The starting design is a 93-residue helical minibinder, modelled against a sequence listed as malate dehydrogenase from Sulfurimonas sp., possibly one domain of that protein. The structures here are all computed, so every effect on binding is a prediction and none is a measurement.

Target sequence: MAKKKKSIEYSHEQVLFNIDTQEYKLIRFHPDTMSVDVKVINDATKKGVLNIGFAELPRAIKQKLKPQK

Starting binder: STEAILEEARQTLVDTFDIQDEMDKMGGRFSLKMIREVDRLLGKAGRLLNRLKAMPGLSKAQRKMLKNFVDLFNFIKSVKAELIALRAIVLNQ

In silico complex, binder last:
Amino acid sequence: MAKKKKSIEYSHEQVLFNIDTQEYKLIRFHPDTMSVDVKVINDATKKGVLNIGFAELPRAIKQKLKPQK
Amino acid sequence: STEAILEEARQTLVDTFDIQDEMDKMGGRFSLKMIREVDRLLGKAGRLLNRLKAMPGLSKAQRKMLKNFVDLFNFIKSVKAELIALRAIVLNQ
Repeated sequence: MAKKKKSIEYSHEQVLFNIDTQEYKLIRFHPDTMSVDVKVINDATKKGVLNIGFAELPRAIKQKLKPQK
Repeated sequence: STEAILEEARQTLVDTFDIQDEMDKMGGRFSLKMIREVDRLLGKAGRLLNRLKAMPGLSKAQRKMLKNFVDLFNFIKSVKAELIALRAIVLNQ
């Protein structure tokens, strides 16, 4: 069985981006599942960390993360 | 095993994404050989994903991984279309 790839922490790098009208902060990248943990920052009622697919990210953010990292 | 197929699909999609990143850096002046390699890898990834979709007994976590990979596959296909269009524009100048 192949070893699980380590997640990459991004919370300290202030990676911000928009999807539609919501602004997000990147918290962590999970290469093994091709997903990211993000936090909504322009809506104080949304306090939790969300997991969304890598494919949902803006292309510039995808290129910054590069899946092989 | 299911996990081995998932990992091969992941690696194939990542390899395809990396080639397209190189094609993008070339500003549309990439070769037809690179397009054919992307097509080959998309074919491989598509077959692996179809095998996974047909498998019974995928866990919730495995089904989420599969959804993420299918979404990435579809994104890569859309990028291929954009790169081909860019190449046509660049080569027509």

The binder rests on the target through helices 1 and 3. In the middle, its F17 and L72 lie against target F54. To one side, its R10, M65, N68 and F69 meet the target's D32 to M34 stretch, and its V14 touches the tail at P67 and Q68. To the other side, its D21, D24, F75, V79 and E82 face a basic region around target R59, K62, Q63 and K66. Each mutant is built from the best design so far, called the template, and compared with it.

## Mutant 1: positions 10, 64 and 75

This mutant changes R to L at position 10, K to Q at 64 and F to L at 75, and the predicted effect is strongly negative.

In helix 1, leucine keeps the arginine's packing against target D32 and M34 but no longer reaches target K5. In helix 3, binder Q64 drops the hydrogen bond to target N51, and L75 touches target A55 and K62 in place of R59 and K62. Binder F17, D21 and V79 also lose contacts along the target's R59 to Q63 helix. Removing a positive charge near target K5 might seem helpful, but any benefit is apparently outweighed. The loss cannot be assigned to one mutation, and the starting design remains the template.

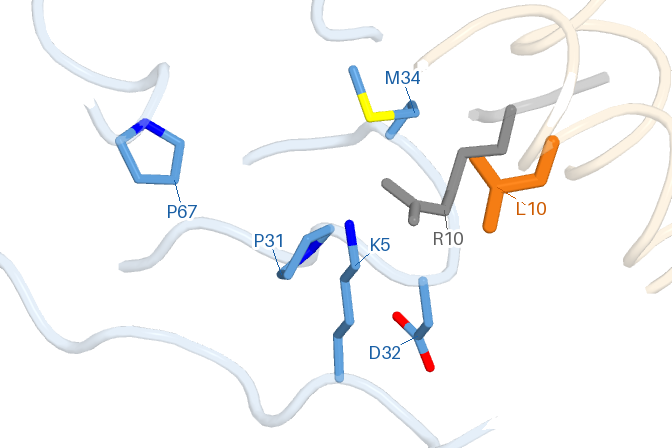
R to L at binder position 10 near target K5, D32 and M34, with the old side chain gray, the new one orange and target residues blue. Throughout, dashed lines are the polar contacts of just the one model drawn; some don't hold up in repeat predictions, and the text doesn't count them.

## Mutant 2: positions 17, 61 and 75

With F to M at position 17, A to K at 61 and F to Y at 75, the modelled interaction stays about the same.

Binder F17 sits against target F54, K62, Q63 and P67, whereas the flexible methionine only grazes the surface. The new K61 brushes target D32 and T33, and Y75 keeps the contact with target K62 but not R59. Binder D21 and D24 lose their bonds to target Q63 and R59, respectively. The contacts look poorer, so they do not explain the level result. None of these mutations is kept.

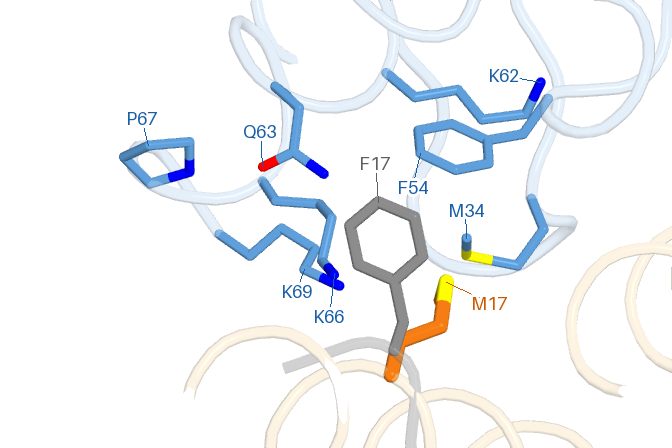
F to M at binder position 17, with target F54, K62, Q63 and P67 among the residues shown.

## Mutant 3: position 72

Changing L to W at position 72 makes the modelled interaction much weaker.

The leucine in helix 3 packs against target F54. With tryptophan, the binder has no reliable placement on the target, so there are no new contacts to interpret. One possibility is that the large, rigid indole ring cannot be accommodated among this template's neighbouring side chains. Leucine stays.

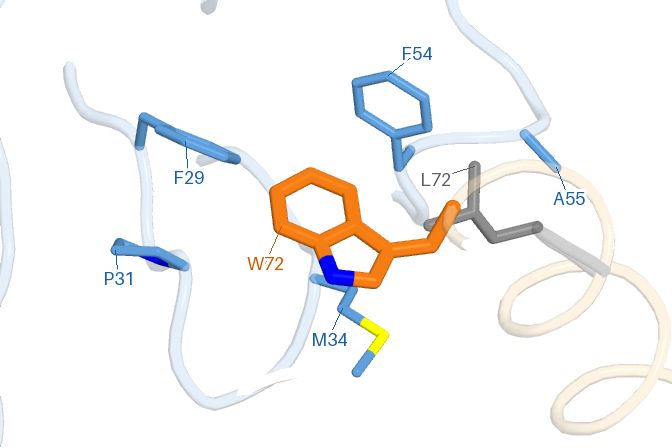
L to W at binder position 72, near target M34, F54 and A55.

## Mutant 4: positions 11, 21 and 75

Here the mutations are Q to G at position 11, D to V at 21 and F to D at 75. The predicted effect is positive.

Neither residue at binder position 11 holds a steady contact. At 21, valine gives up a hydrogen bond to target Q63 and a salt bridge to target K66, and packs against Q63 instead. At 75, a ring lying on target R59 and K62 becomes a carboxylate that forms a salt bridge with K62, a natural match for this basic patch.

Elsewhere, binder R10 gains a hydrogen bond to the backbone of target P31, D24 gains one to target Q63, and L72 now touches target A55, while V79 slips off target R59. This suggests a small reseating of the binder, though no single mutation can be credited. All three pass into the new template.

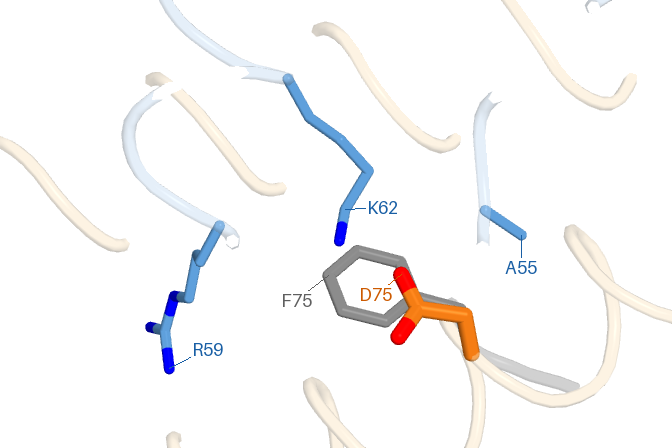
F to D at binder position 75, beside target A55, R59 and K62.

## Mutant 5: position 72

L to F at position 72 leaves the predicted binding essentially unchanged.

The phenyl ring keeps the contact with target F54 and exchanges target A55 for M34. An aromatic side chain is therefore tolerated in this template, but trading one hydrophobic neighbour for another seems to bring no net gain. The template keeps L72.

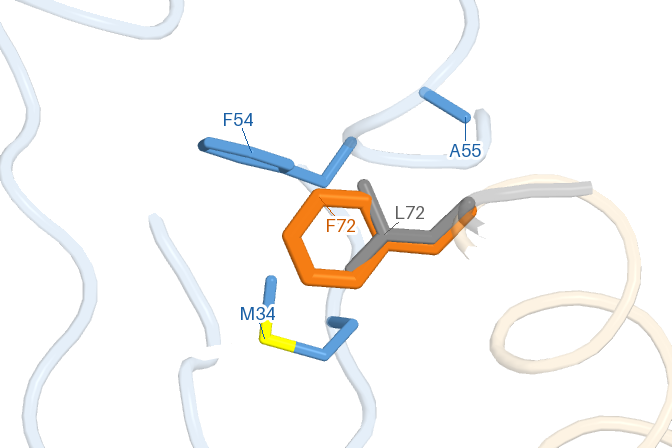
L to F at binder position 72, with target M34, F54 and A55.

## Mutant 6: position 64

The predicted effect of K to R at position 64 is neutral.

Both side chains reach from helix 3 to hydrogen-bond with N51 on a target strand. Each is long, positively charged and a good donor, which probably makes them interchangeable here. Lysine is retained.

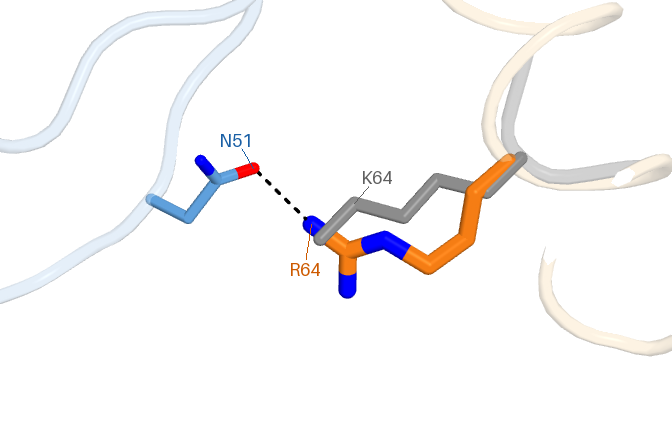
K to R at binder position 64, next to target N51.

## Mutant 7: position 79

When V becomes Y at position 79, the modelled interaction holds level.

Valine in helix 3 hardly reaches target R59, while tyrosine packs against it and hydrogen-bonds to target Q63. Binder D75 also gains a salt bridge to R59. However, binder D24 loses its own bridge to that arginine, V21 leaves target Q63, and L72 shifts from target A55 to M34. The new contacts appear to replace existing ones, a reason to look beyond the mutated residue. Tyrosine is not adopted.

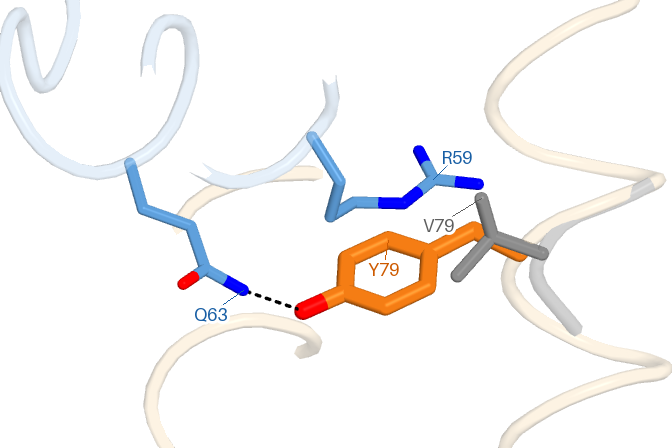
V to Y at binder position 79, with target R59 and Q63.

## Mutant 8: positions 10, 17 and 75

Combining R to K at position 10, F to L at 17 and D to S at 75 makes the modelled interaction weaker.

In the template, binder R10 hydrogen-bonds to the backbone of target P31 and Q68. Lysine keeps the charge and the packing on target D32 and M34, but loses those bonds, plausibly because it lacks arginine's broad guanidinium group. Binder L17 still touches target F54 and picks up K66, yet leaves K62, Q63 and P67. Binder S75 offers target K62 a hydrogen bond in place of a salt bridge. Any of these could contribute, and the template is unchanged.

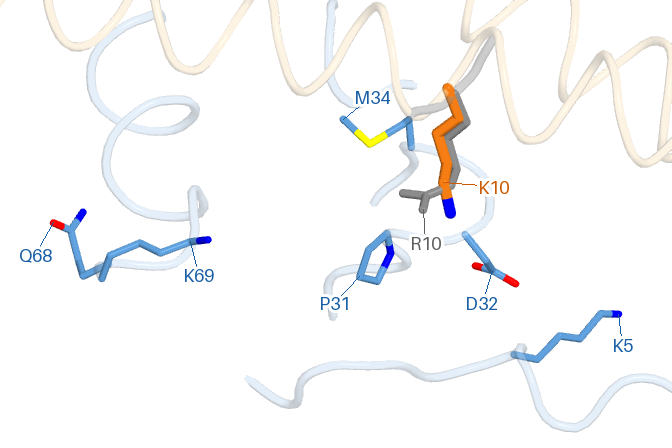
R to K at binder position 10, among target P31, D32, M34 and Q68.

## Mutant 9: position 7

E to I at position 7 has no appreciable predicted effect.

The glutamate, early in helix 1, only skims target A2 and K5, and isoleucine makes no lasting contact. Binder R10 adds packing against target P31, but position 7 itself seems too peripheral to matter. The mutation is left behind.

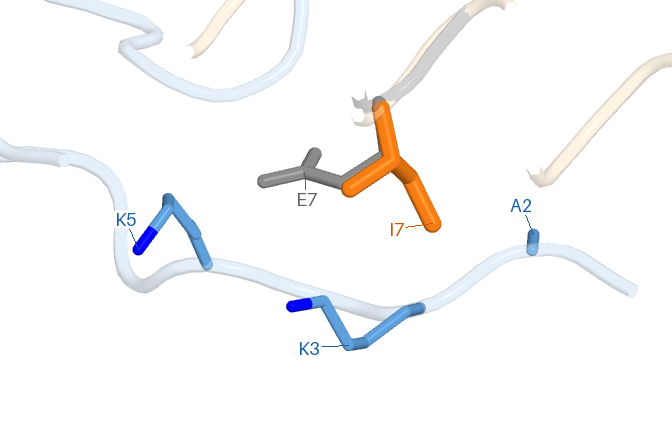
E to I at binder position 7, near target A2, K3 and K5.

## Mutant 10: positions 18, 62 and 71

This mutant carries D to P at position 18, Q to D at 62 and D to N at 71. Its modelled interaction is on a par with the template's.

Binder position 18 loses a faint contact with target P67 and K69, position 62 stays clear of the target, and position 71 grazes target A55 as before. Nearby gains and losses may balance: binder V79 packs against target R59, for example, while R10 loses its bond to target P31. Proline usually disrupts a helix, so its apparent tolerance in helix 1 deserves caution. Nothing is carried forward.

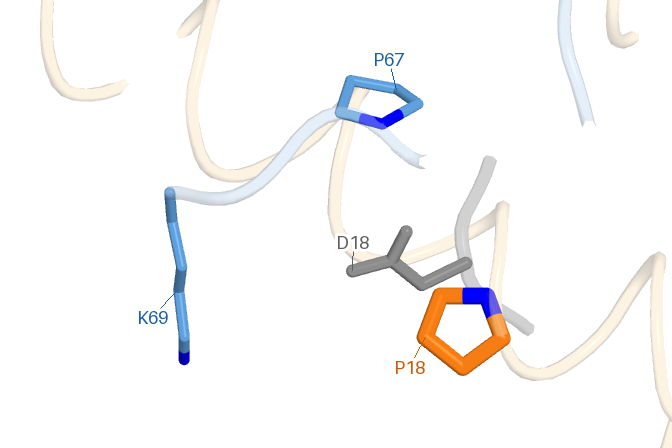
D to P at binder position 18, near target P67 and K69.

## Mutant 11: position 15

Replacing D with Q at position 15 makes little difference to the predicted binding.

The aspartate in helix 1 forms a salt bridge with target K69, and glutamine loses touch with the target. K69 ends the target chain, and an ion pair in such a potentially mobile, exposed spot may be worth little. D15 stays.

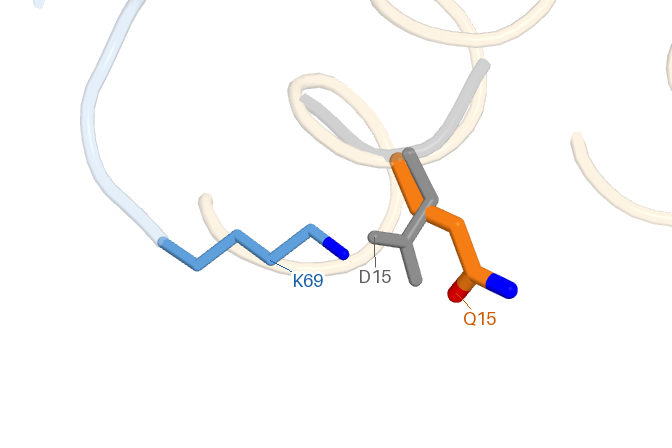
D to Q at binder position 15, with target K69.

## Mutant 12: position 72

L to W at position 72, made now on the template from mutant 4, makes the modelled interaction stronger.

Leucine touches target F54 and A55, while tryptophan spans target M34, F54 and P67. Its broad ring plausibly covers this hydrophobic patch more fully than leucine or phenylalanine, neither of which packs against P67. Binder V14 also gains packing on target Q68, and K64 loses its hydrogen bond to target N51.

The same mutation is strongly negative in the predictions for mutant 3, and the backgrounds differ only at positions 11, 21 and 75. Removing the bulky F75, about one helical turn away, may make room for the indole, although no mutant tests that alone. W72 joins the template.

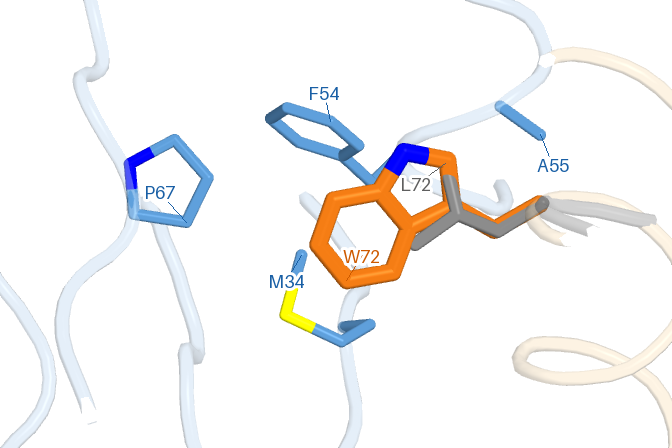
L to W at binder position 72, with target M34, F54, A55 and P67.

## Mutant 13: position 24

For D to E at position 24, the predicted effect is negligible.

The longer acid in helix 1 keeps the hydrogen bond to target Q63 but loses the salt bridge to target R59, and binder F69 leaves target T33. That particular bridge appears dispensable. The template retains aspartate.

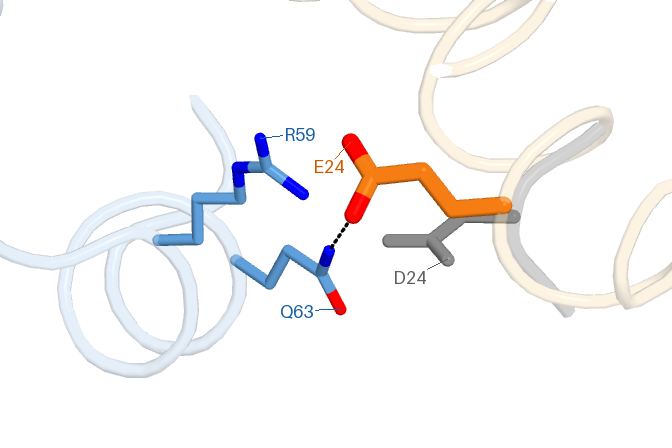
D to E at binder position 24, beside target R59 and Q63.

## Mutant 14: positions 18, 21 and 83

Together, D to N at position 18, V to M at 21 and L to F at 83 leave the modelled interaction much as it is.

Binder M21 packs against target Q63 just as valine does. Positions 18 and 83 remain at the fringe, skimming target P67 and R59, respectively. The extra bulk finds no new partner, and lost contacts at binder F17, D24 and F69 carry no evident net cost. These mutations are set aside.

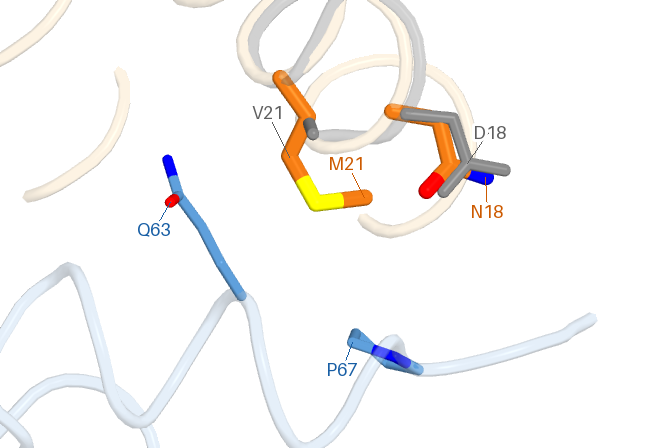
V to M at binder position 21 and D to N at 18, with target Q63 and P67.

## Mutant 15: position 32

Predicted binding is indifferent to L to F at position 32.

This residue lies in helix 2, and neither side chain makes steady contact with the target, which likely accounts for the result. Binder K64 regains its hydrogen bond to target N51 without a noticeable benefit. L32 remains.

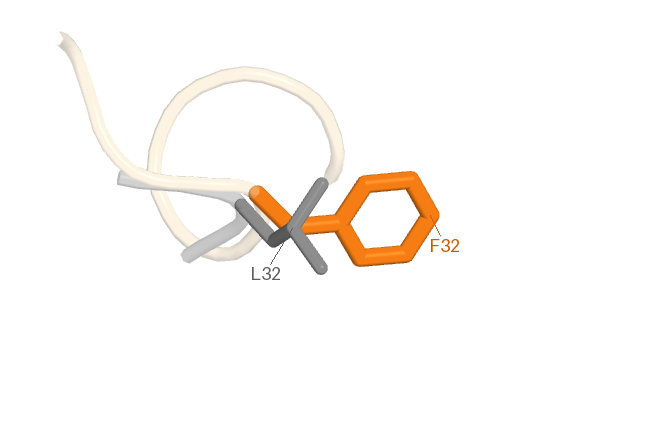
L to F at binder position 32, with no target residue close enough to draw.

## Mutant 16: positions 11, 14 and 15

The predicted effect is negative for G to E at position 11, V to G at 14 and D to Q at 15.

This part of helix 1 holds the target's tail. Binder V14 packs against target P67, Q68 and K69, whereas glycine merely brushes K66. Neither E11 nor Q15 engages the target, and binder R10 also lets go of target Q68 and K69. Because Q15 alone is neutral on the previous template, the missing valine is a reasonable suspect, through lost packing or a floppier helix. A role for E11 cannot be excluded. The template stands.

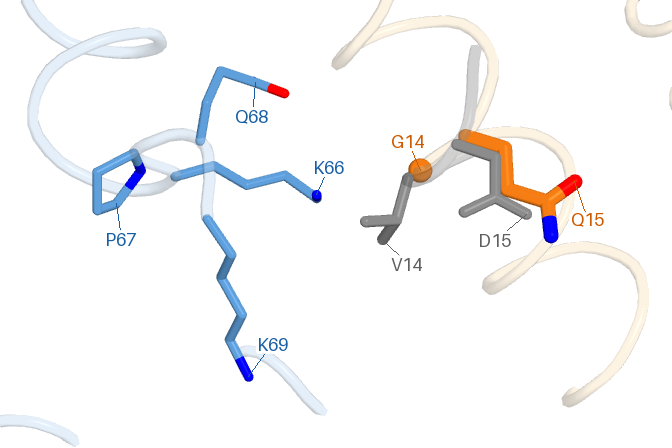
V to G at binder position 14 and D to Q at 15, along target K66, P67, Q68 and K69.

## Mutant 17: positions 17, 24 and 65

With F to L at position 17, D to A at 24 and M to Q at 65, the modelled interaction becomes far weaker.

No dependable bound arrangement emerges, so only what is removed can be described. Binder F17 supplies central packing around target F54 and P67, D24 bonds to target R59 and Q63, and M65 rests on target T33. L17 also appears in mutant 8, hinting that leucine fills this site poorly, but both cases involve other mutations. None of the three is kept.

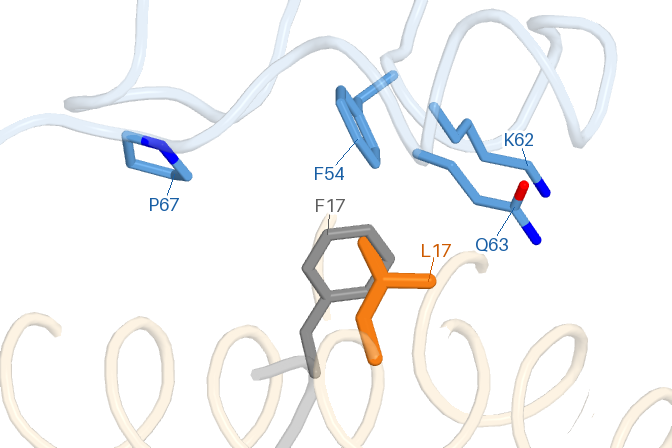
F to L at binder position 17, with target F54, K62, Q63 and P67.

## Mutant 18: positions 11, 72 and 75

G to M at position 11, W to R at 72 and D to K at 75 have a strongly negative predicted effect.

The model cannot settle on a placement for this binder. Arginine replaces the ring that covers target M34, F54 and P67 with a charged group, and lysine replaces the acid paired with target K62. Both should suit a hydrophobic patch bordered by positive charge poorly. Methionine adds bulk near target K69, and the separate contributions are unknown. The template carries on unaltered.

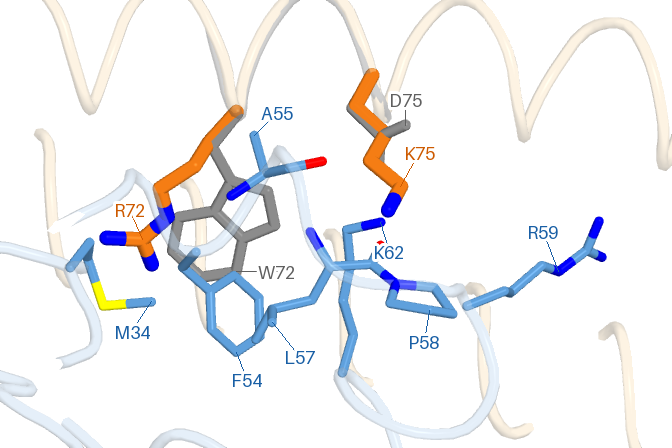
W to R at binder position 72 and D to K at 75, laid onto the template's pose near target M34, F54, R59 and K62.

## Mutant 19: position 82

After E to K at position 82, the modelled interaction is about as strong as before.

The glutamate in helix 3 forms a salt bridge with target R59, while lysine makes no steady contact. Binder K64 recovers its bond to target N51. Even a charge reversal is tolerated here, perhaps because a lysine at the edge of the interface can turn toward solvent. E82 is retained.

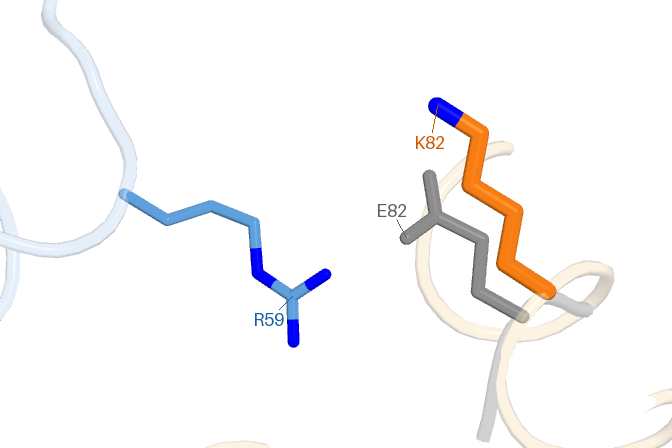
E to K at binder position 82, near target R59.

## The best design

The best design overall is mutant 12, which carries Q to G at position 11, D to V at 21, L to W at 72 and F to D at 75. Its predicted interaction is far stronger than the starting design's, and its interface is modelled with confidence.

Final binder: STEAILEEARGTLVDTFDIQVEMDKMGGRFSLKMIREVDRLLGKAGRLLNRLKAMPGLSKAQRKMLKNFVDWFNDIKSVKAELIALRAIVLNQ

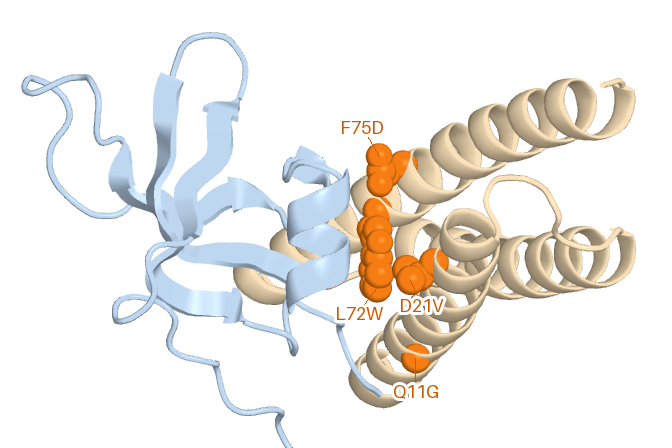
The final complex, with the target pale blue, the binder pale orange and side chains that differ from the start as orange spheres.

## What this target wants

The predictions favor a hydrophobic centre, with binder W72 across target M34, F54 and P67, F17 beside it, and V14 against the target's tail. Tryptophan at 72 is the only gain traced to a single mutation, and it appears in the background containing G11, V21 and D75. Support for the other positions comes from combined mutations and contacts, so it is less certain.

Around that centre, the models favor an acid at binder position 75 facing target K62, a nonpolar side chain at 21 against target Q63, and arginine at 10 to bond with the backbone of target P31 and Q68. Binder M65, N68 and F69 complete the contact with target T33 and M34, though none is tested alone. The salt bridges from binder positions 15, 24 and 82 can each be lost at little predicted cost, and the substitutions tried at 7, 32, 64 and 79 offer no gain.

The predictions argue against combinations that put positive charge at binder positions 72 and 75, strip the side chain from 14, or replace R10 or put leucine at 17. They also argue against installing W72 in the starting background, where the bulky F75 is still its neighbour.